Interviewer: The target is a DUF1289 domain-containing protein from Comamonadaceae: MMGPKEMLAHKAGAAFAARADDEPVPSPCISVCRMTPDRSHCEGCFRTIDEIRAWSKSDASQRLVIWNALLERAGITVAVP

The starting binder is an antibody Fv: VH: QVQLQQSGPRLVRPSQTLSLTCAISGDSVSKDFAIWSWIRQSPSRGLEWLGRTSHSGFQIDDYAVSVKSRITVNPDTSRNQFTLQLNSVTPEDTALYYCARVVLNDEDLGIDDEYWGQGTLVTVSS VL: QSALTQPASVSGSPGQSITISCTGTSSDVGYLDYVSWYQQHPDKAPKVLLYEVSKRLSGVSSRFSGSKSGNTASLTISGLQAEDQADYHCSSYAYGSTHVFGGGTKLTVL

The predicted pose of the binder on its target:
Amino acid sequence: MMGPKEMLAHKAGAAFAARADDEPVPSPCISVCRMTPDRSHCEGCFRTIDEIRAWSKSDASQRLVIWNALLERAGITVAVP
Amino acid sequence: QVQLQQSGPRLVRPSQTLSLTCAISGDSVSKDFAIWSWIRQSPSRGLEWLGRTSHSGFQIDDYAVSVKSRITVNPDTSRNQFTLQLNSVTPEDTALYYCARVVLNDEDLGIDDEYWGQGTLVTVSS
Amino acid sequence: QSALTQPASVSGSPGQSITISCTGTSSDVGYLDYVSWYQQHPDKAPKVLLYEVSKRLSGVSSRFSGSKSGNTASLTISGLQAEDQADYHCSSYAYGSTHVFGGGTKLTVL
Repeated sequence: MMGPKEMLAHKAGAAFAARADDEPVPSPCISVCRMTPDRSHCEGCFRTIDEIRAWSKSDASQRLVIWNALLERAGITVAVP
Repeated sequence: QVQLQQSGPRLVRPSQTLSLTCAISGDSVSKDFAIWSWIRQSPSRGLEWLGRTSHSGFQIDDYAVSVKSRITVNPDTSRNQFTLQLNSVTPEDTALYYCARVVLNDEDLGIDDEYWGQGTLVTVSS
Repeated sequence: QSALTQPASVSGSPGQSITISCTGTSSDVGYLDYVSWYQQHPDKAPKVLLYEVSKRLSGVSSRFSGSKSGNTASLTISGLQAEDQADYHCSSYAYGSTHVFGGGTKLTVL
């Protein structure tokens, strides 16, 4: 059984992994283009509209802030290593 | 290759805690990109999703509303297994219980495979 | 009660095509495109055939196909064979990060 949270948890692994200096933070987009009924966030990637608009202009540290915010909205937590 | 072996008591009395174990061979319980689920099946309700967990890097712990107040799912990496605990059971919890594991493809995030345990029939009665 | 409605039974002859429906609401089948189909032979665990509406697992015959329109998903089995006789279950991702199943459909091959 699959849904947006499973895909995001998988992609978060890549987003927070060690990267070469020229590798961008991977996008949380899973090609679901639908907002919640109250329009607070995307039903697929859990970003707000403002976070979606800010993504392309954000540096790596700002993108990881967006990742942490969307993970919190999705109820996806960091497992202890 | 990958196999899920389930174990646990077959008879549980009302008000007690149901405890089931799903052991994995051919892979690790902590493997990245694996999603673990518990599902039950009864003649009156058919298949019923109970919850899912992931314990590799980023954790998801979601449960069906009907059981959320009574259910816990925990990995045990030292024994390469994970467990289901369902508190305060009633005869309505009588069912065939399954664990399942989904493995995702790293490139396209499709499903490479989904493995189900053999099922454990649990009867709740006095 | 199951959250998703499937016909209790369907039947077909070898070589024919059959379709099994799975009807929910805008909060599940109509919510996103995360619908799966499972085949279950007697005394066996379910096996996934399709996920994300129409994507087949590796090794699943192209005779199995899936589609969705509005709140209804459909499984179509073409070129029906005796070994297709089984129970078929649909499932859907639902609003609130849950999953729900249909009541199941018994397919008889006559």

How does it sit?

Designer: Every structure and binding effect here is computed rather than measured. Numbering runs sequentially along each chain, not by an antibody scheme.

The Fv wraps around the target's N-terminus and the helix that follows. VL Y34, Y93 and H99 gather around target M1 through P4, while VH R52 and D62 form salt bridges with target E6 and K5, respectively. VH F58 lies in a hydrophobic patch, and its neighbours make backbone hydrogen bonds with target T77 and A79.

Interviewer: The first round combines VH F58V and VL Y34N. The phenylalanine touches target A12, G13, F16, L71, I76 and V78; the tyrosine covers target M2, G3, P4 and M7. Does this variant hold on more tightly?

Designer: Seemingly not; its predicted grip loosens, and no reliable pose emerges. Both changes remove broad aromatic surfaces, which probably costs packing, but this round cannot divide the blame.

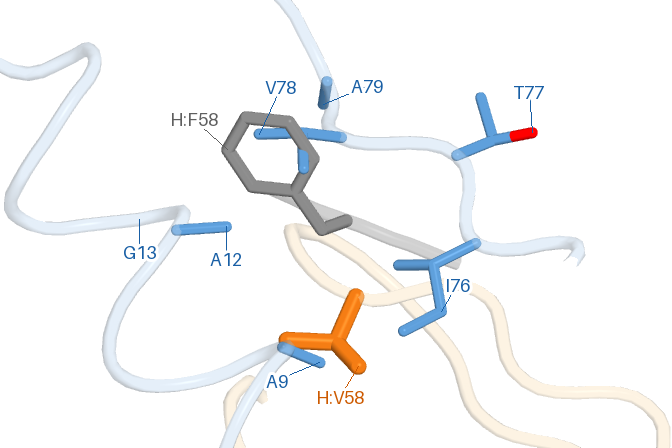
VH F58V, with the old side chain gray, the new one orange, and target residues including A12, G13, I76 and V78 blue. The close-ups each come from a single predicted structure, whose polar contacts are dashed; the discussion ignores those that don't recur across predictions.

Interviewer: Is VL Y34A alone, removing the ring from that same N-terminal stretch, a tighter or looser binder?

Designer: Looser, by prediction, with its placement uncertain. Alanine presumably cannot span target M2 to M7 as tyrosine does. The starting design remains our template, the best so far.

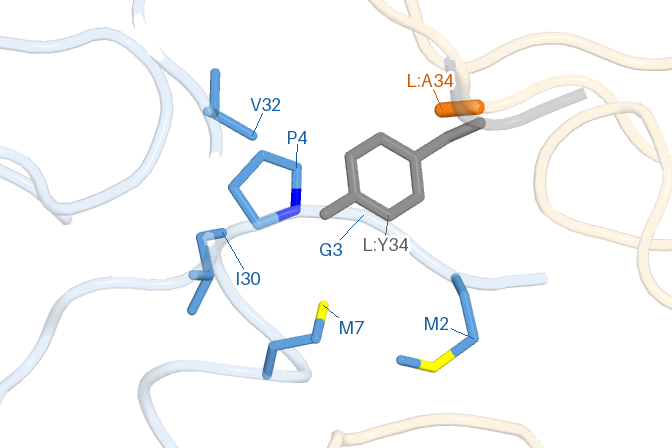
VL Y34A, overlaid on the earlier pose, near target M2, G3, P4 and M7.

Interviewer: VL Y95 only grazes target P37 and E43. Could Y95W give a tighter hold?

Designer: No, the computed hold stays similar. Tryptophan rests against target P37, and VH V102 now meets target M2, but these contacts apparently add little. The change is not kept.

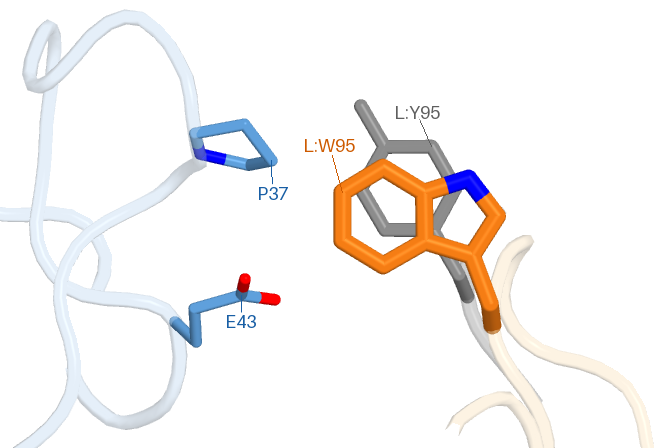
VL Y95W beside target P37 and E43.

Interviewer: VH L109, in CDR-H3, lies against target M7, H10 and K11. Does L109F grip more tightly?

Designer: Seemingly not; the modelled grip is similar, so leucine stays. Phenylalanine touches the same residues, and VH N105 gains a backbone hydrogen bond to target H10. This helix face appears to accept either hydrophobic side chain.

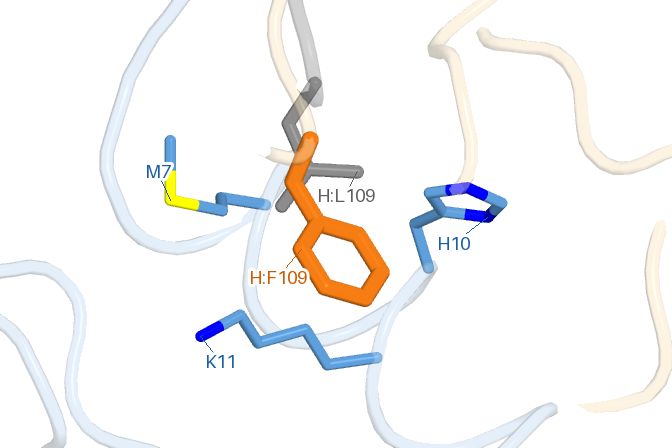
VH L109F with target M7, H10 and K11.

Interviewer: VL H99, in CDR-L3, contacts target M1 and M2 and hydrogen-bonds to E6. Relative to the template, is H99Y tighter or looser?

Designer: Tighter, the prediction says, and it becomes the template. Tyrosine keeps those contacts and adds hydrogen bonds to the backbone of target M2 and G3. Its longer reach and hydroxyl probably help pin down the N-terminus.

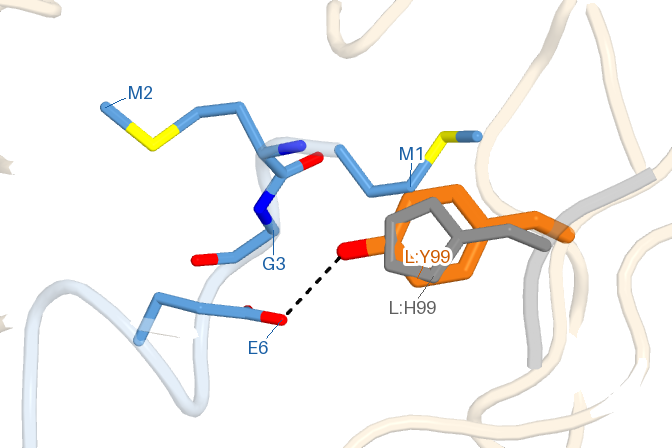
VL H99Y with target M1, M2, G3 and E6.

Interviewer: Nearby, VL Y93 leans on target G3 and P4. Could Y93F strengthen the hold?

Designer: No, the predicted hold is far looser, with no dependable pose. Only the hydroxyl is removed, so it appears important, although the tyrosine's target contacts don't explain why.

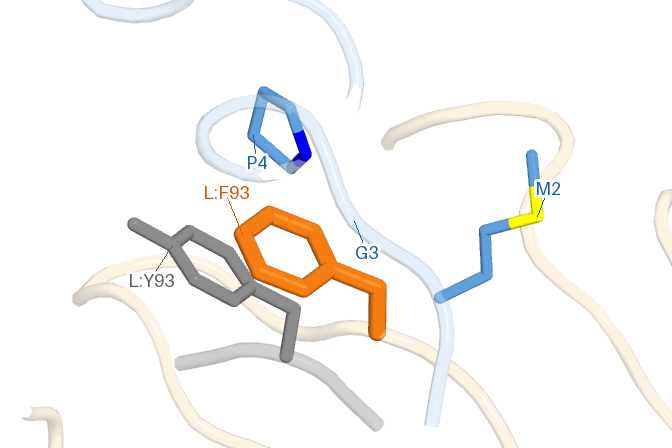
VL Y93F near target M2, G3 and P4.

Interviewer: Next come VH F33H and Q59D together. F33 touches target H10, and Q59 pairs backbones with target T77. Does this variant hold more firmly?

Designer: Seemingly not; the computed grip is similar, and neither change is kept. Histidine adds a hydrogen bond to target H10, while VH F58 loses target I76. Aspartate preserves the T77 bond, which needs no particular side chain.

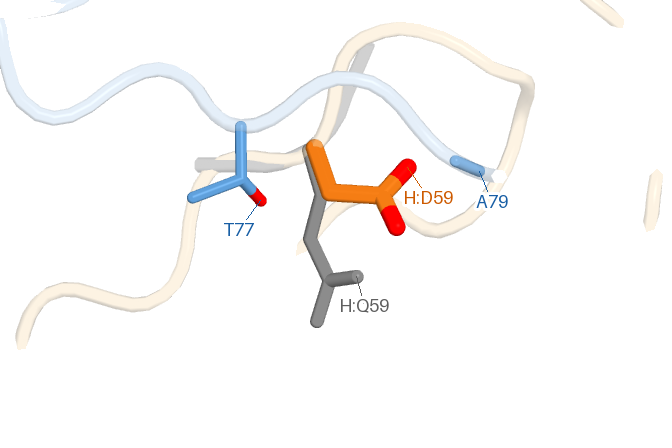
VH Q59D beside target T77 and A79.

Interviewer: VH I60, in CDR-H2, sits against target K5 and A9. Is I60R tighter or looser than the template?

Designer: Looser in the prediction, and its pose is unresolved. Arginine probably fits this small nonpolar contact poorly, and it brings positive charge near target K5.

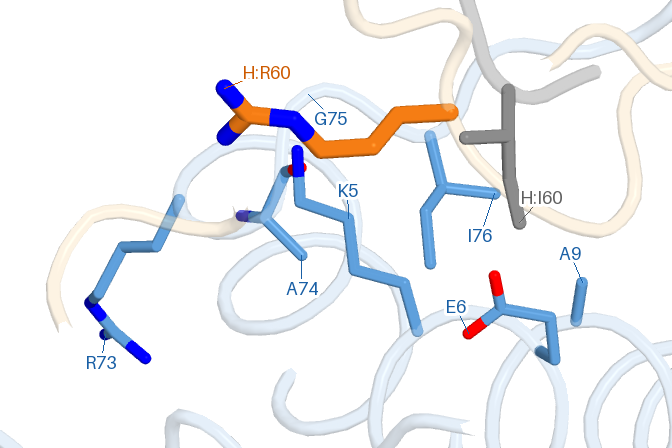
VH I60R, overlaid on the earlier pose, near target K5, E6, A9 and I76.

Interviewer: In the current template, VL L32 rests against target E43. Could L32E tighten the hold?

Designer: No, a looser hold is expected. With no trustworthy pose, the reason is only an inference: glutamate gives up a hydrophobic contact and may repel E43.

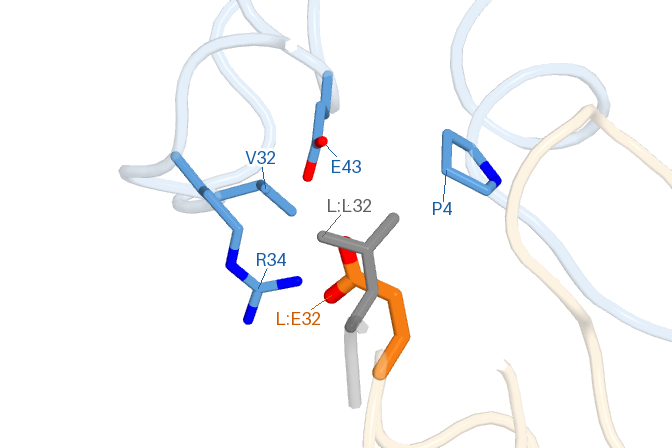
VL L32E with target P4, V32, R34 and E43.

Interviewer: VL Y93R puts arginine in place of the ring against target G3 and P4. Does it hold on more tightly?

Designer: Seemingly not; the predicted grip loosens greatly, and the binder cannot be placed reliably. Since neither a bare ring nor a long charged side chain substitutes, the position probably needs tyrosine's ring and hydroxyl together.

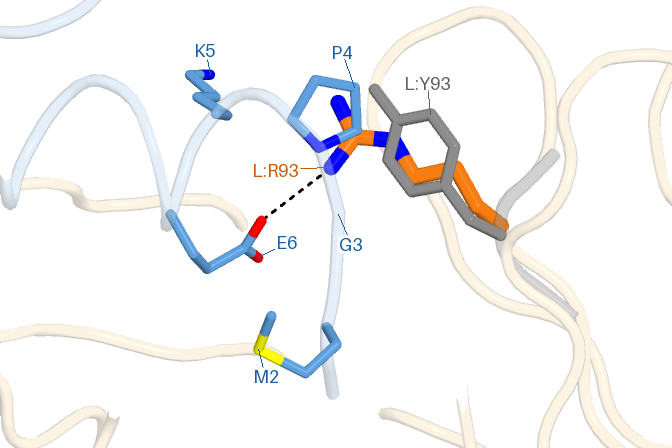
VL Y93R near target G3, P4, K5 and E6.

Interviewer: VH V102M and V103R arrive together in CDR-H3. V102 just brushes target M1, and V103 has no lasting target contact. Tighter or looser?

Designer: Far tighter, as modelled, and both enter the template. Methionine reaches target M1, M2 and E6, while arginine makes no steady contact. VL Y51 also meets target M2, and VL S97 hydrogen-bonds to target K5. Fuller packing is a tempting explanation, but this round isolates neither change.

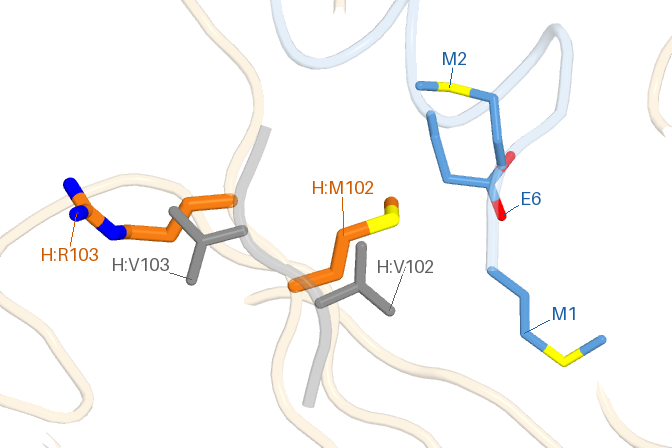
VH V102M and V103R with target M1, M2 and E6.

Interviewer: Could VH I60T, at the contact with target K5 and A9, give a tighter hold?

Designer: No, the computed hold is much looser, without a credible pose. Threonine is branched like isoleucine, but smaller and polar. Together with I60R, this suggests a need for a nonpolar side chain of about isoleucine's size.

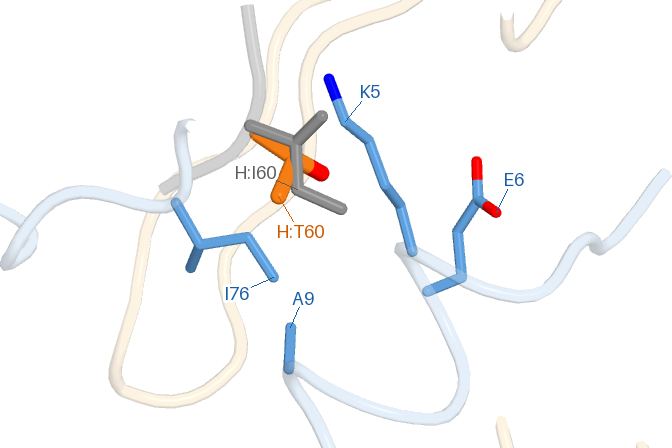
VH I60T near target K5, E6, A9 and I76.

Interviewer: VH D112, in CDR-H3, has no consistent contact with the target. Does D112V grip more tightly?

Designer: Seemingly not; the predicted grip is similar, so aspartate stays. Valine doesn't engage the target either, though VH I60 picks up target E6. This charge appears to matter little.

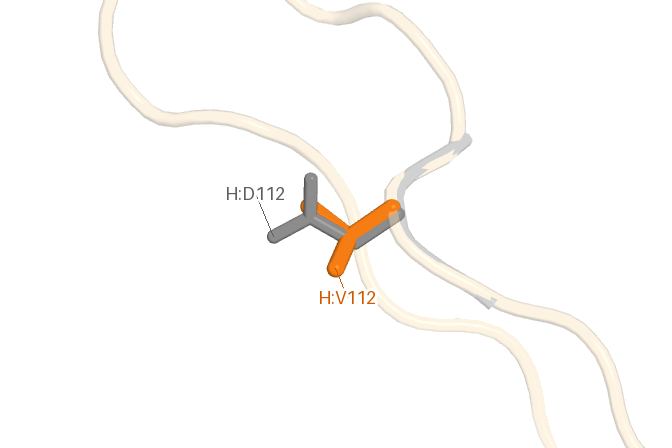
VH D112V, with no target residue close enough to draw.

Interviewer: VH S56, in CDR-H2, skims target A79. Is S56P a tighter or looser binder?

Designer: Tighter, by prediction, and it joins the template. Proline has no steady target contact. VH I60 gains packing against target E6, while VH R52 loses that packing but keeps its salt bridge. The contacts offer no clear explanation; proline may stiffen the loop carrying VH F58 and I60.

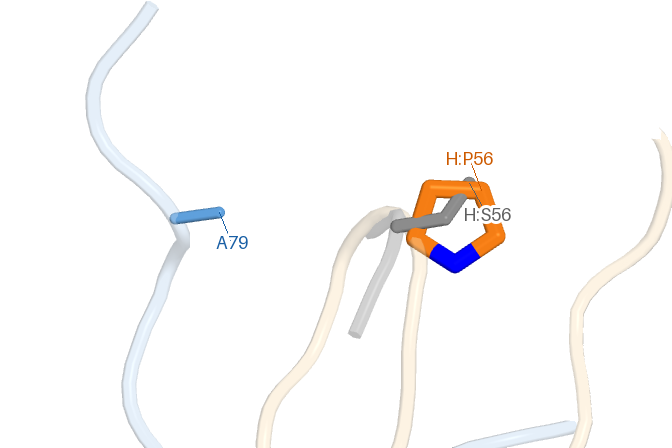
VH S56P beside target A79.

Interviewer: VH M102V restores valine where methionine touches target M1, M2 and E6. Could that tighten the hold?

Designer: No, the modelled hold stays similar, and the template keeps methionine. Valine only brushes M1, VH L104 loses target M7, and VL L32 and Y93 gain target P4 and G3, respectively. With methionine dispensable here, VH V103R probably supplies much of the earlier gain, perhaps through loop shape or charge, since direct contacts don't explain it.

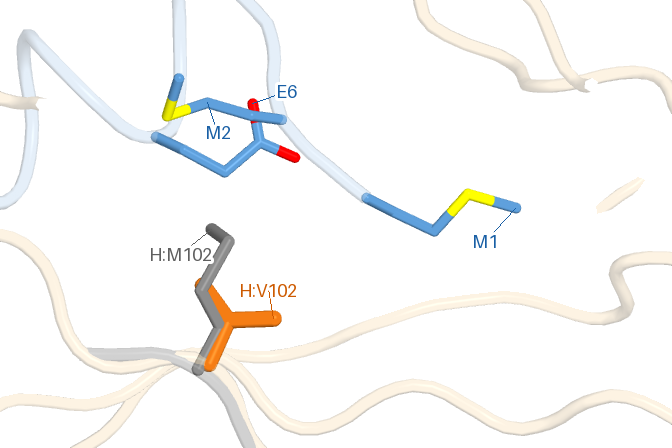
VH M102V with target M1, M2 and E6.

Interviewer: VH F33, in CDR-H1, now covers target A9 and H10. Does F33I hold on more tightly?

Designer: Seemingly not; the expected grip is similar, and phenylalanine stays. Isoleucine covers the same residues, though VH I111 loses target M2. A ring appears optional here.

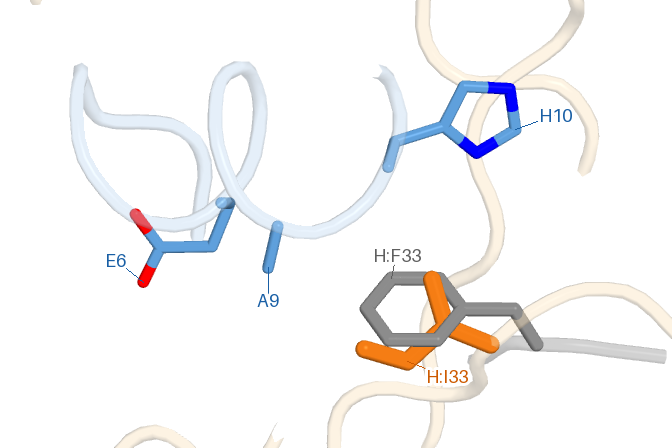
VH F33I near target E6, A9 and H10.

Interviewer: Which design comes out best overall?

Designer: The one carrying VL H99Y with VH S56P, V102M and V103R. It is predicted to bind far more tightly than the start, with moderate confidence in the modelled interface.

Its sequence is: VH: QVQLQQSGPRLVRPSQTLSLTCAISGDSVSKDFAIWSWIRQSPSRGLEWLGRTSHPGFQIDDYAVSVKSRITVNPDTSRNQFTLQLNSVTPEDTALYYCARMRLNDEDLGIDDEYWGQGTLVTVSS VL: QSALTQPASVSGSPGQSITISCTGTSSDVGYLDYVSWYQQHPDKAPKVLLYEVSKRLSGVSSRFSGSKSGNTASLTISGLQAEDQADYHCSSYAYGSTYVFGGGTKLTVL

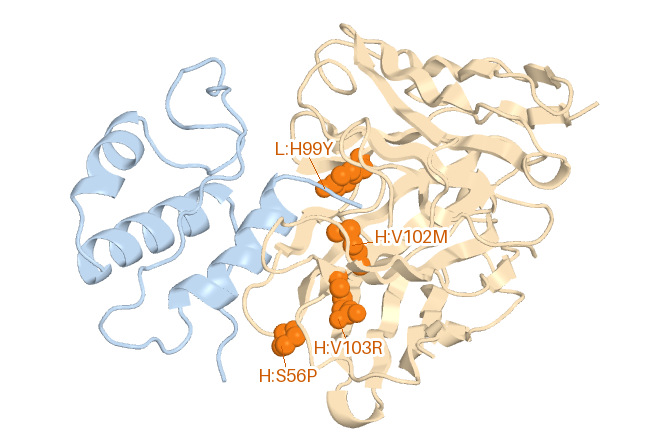
The whole final complex, with the target pale blue, the binder pale orange, and side chains that differ from the start as orange spheres.

Interviewer: What does this target want from a binder?

Designer: The predictions favor tyrosines around its N-terminus: VL Y34 for broad packing, VL Y93 with its hydroxyl intact, and VL Y99 for hydrogen bonds to the target backbone and E6. Along the helix, they favor nonpolar VH I60 against target K5 and A9. VH F58 fills the hydrophobic patch and VH R52 and D62 supply salt bridges, though none is tested alone. Away from direct contact, they favor proline at VH 56 and probably arginine at VH 103.

VH 33, 59, 102, 109 and 112 and VL 95 tolerate the alternatives tried, so extra contacts need not improve predicted binding. The predictions argue against trimming VL Y34, replacing VL Y93, making VH 60 polar or charged, and putting an acid at VL 32 near target E43.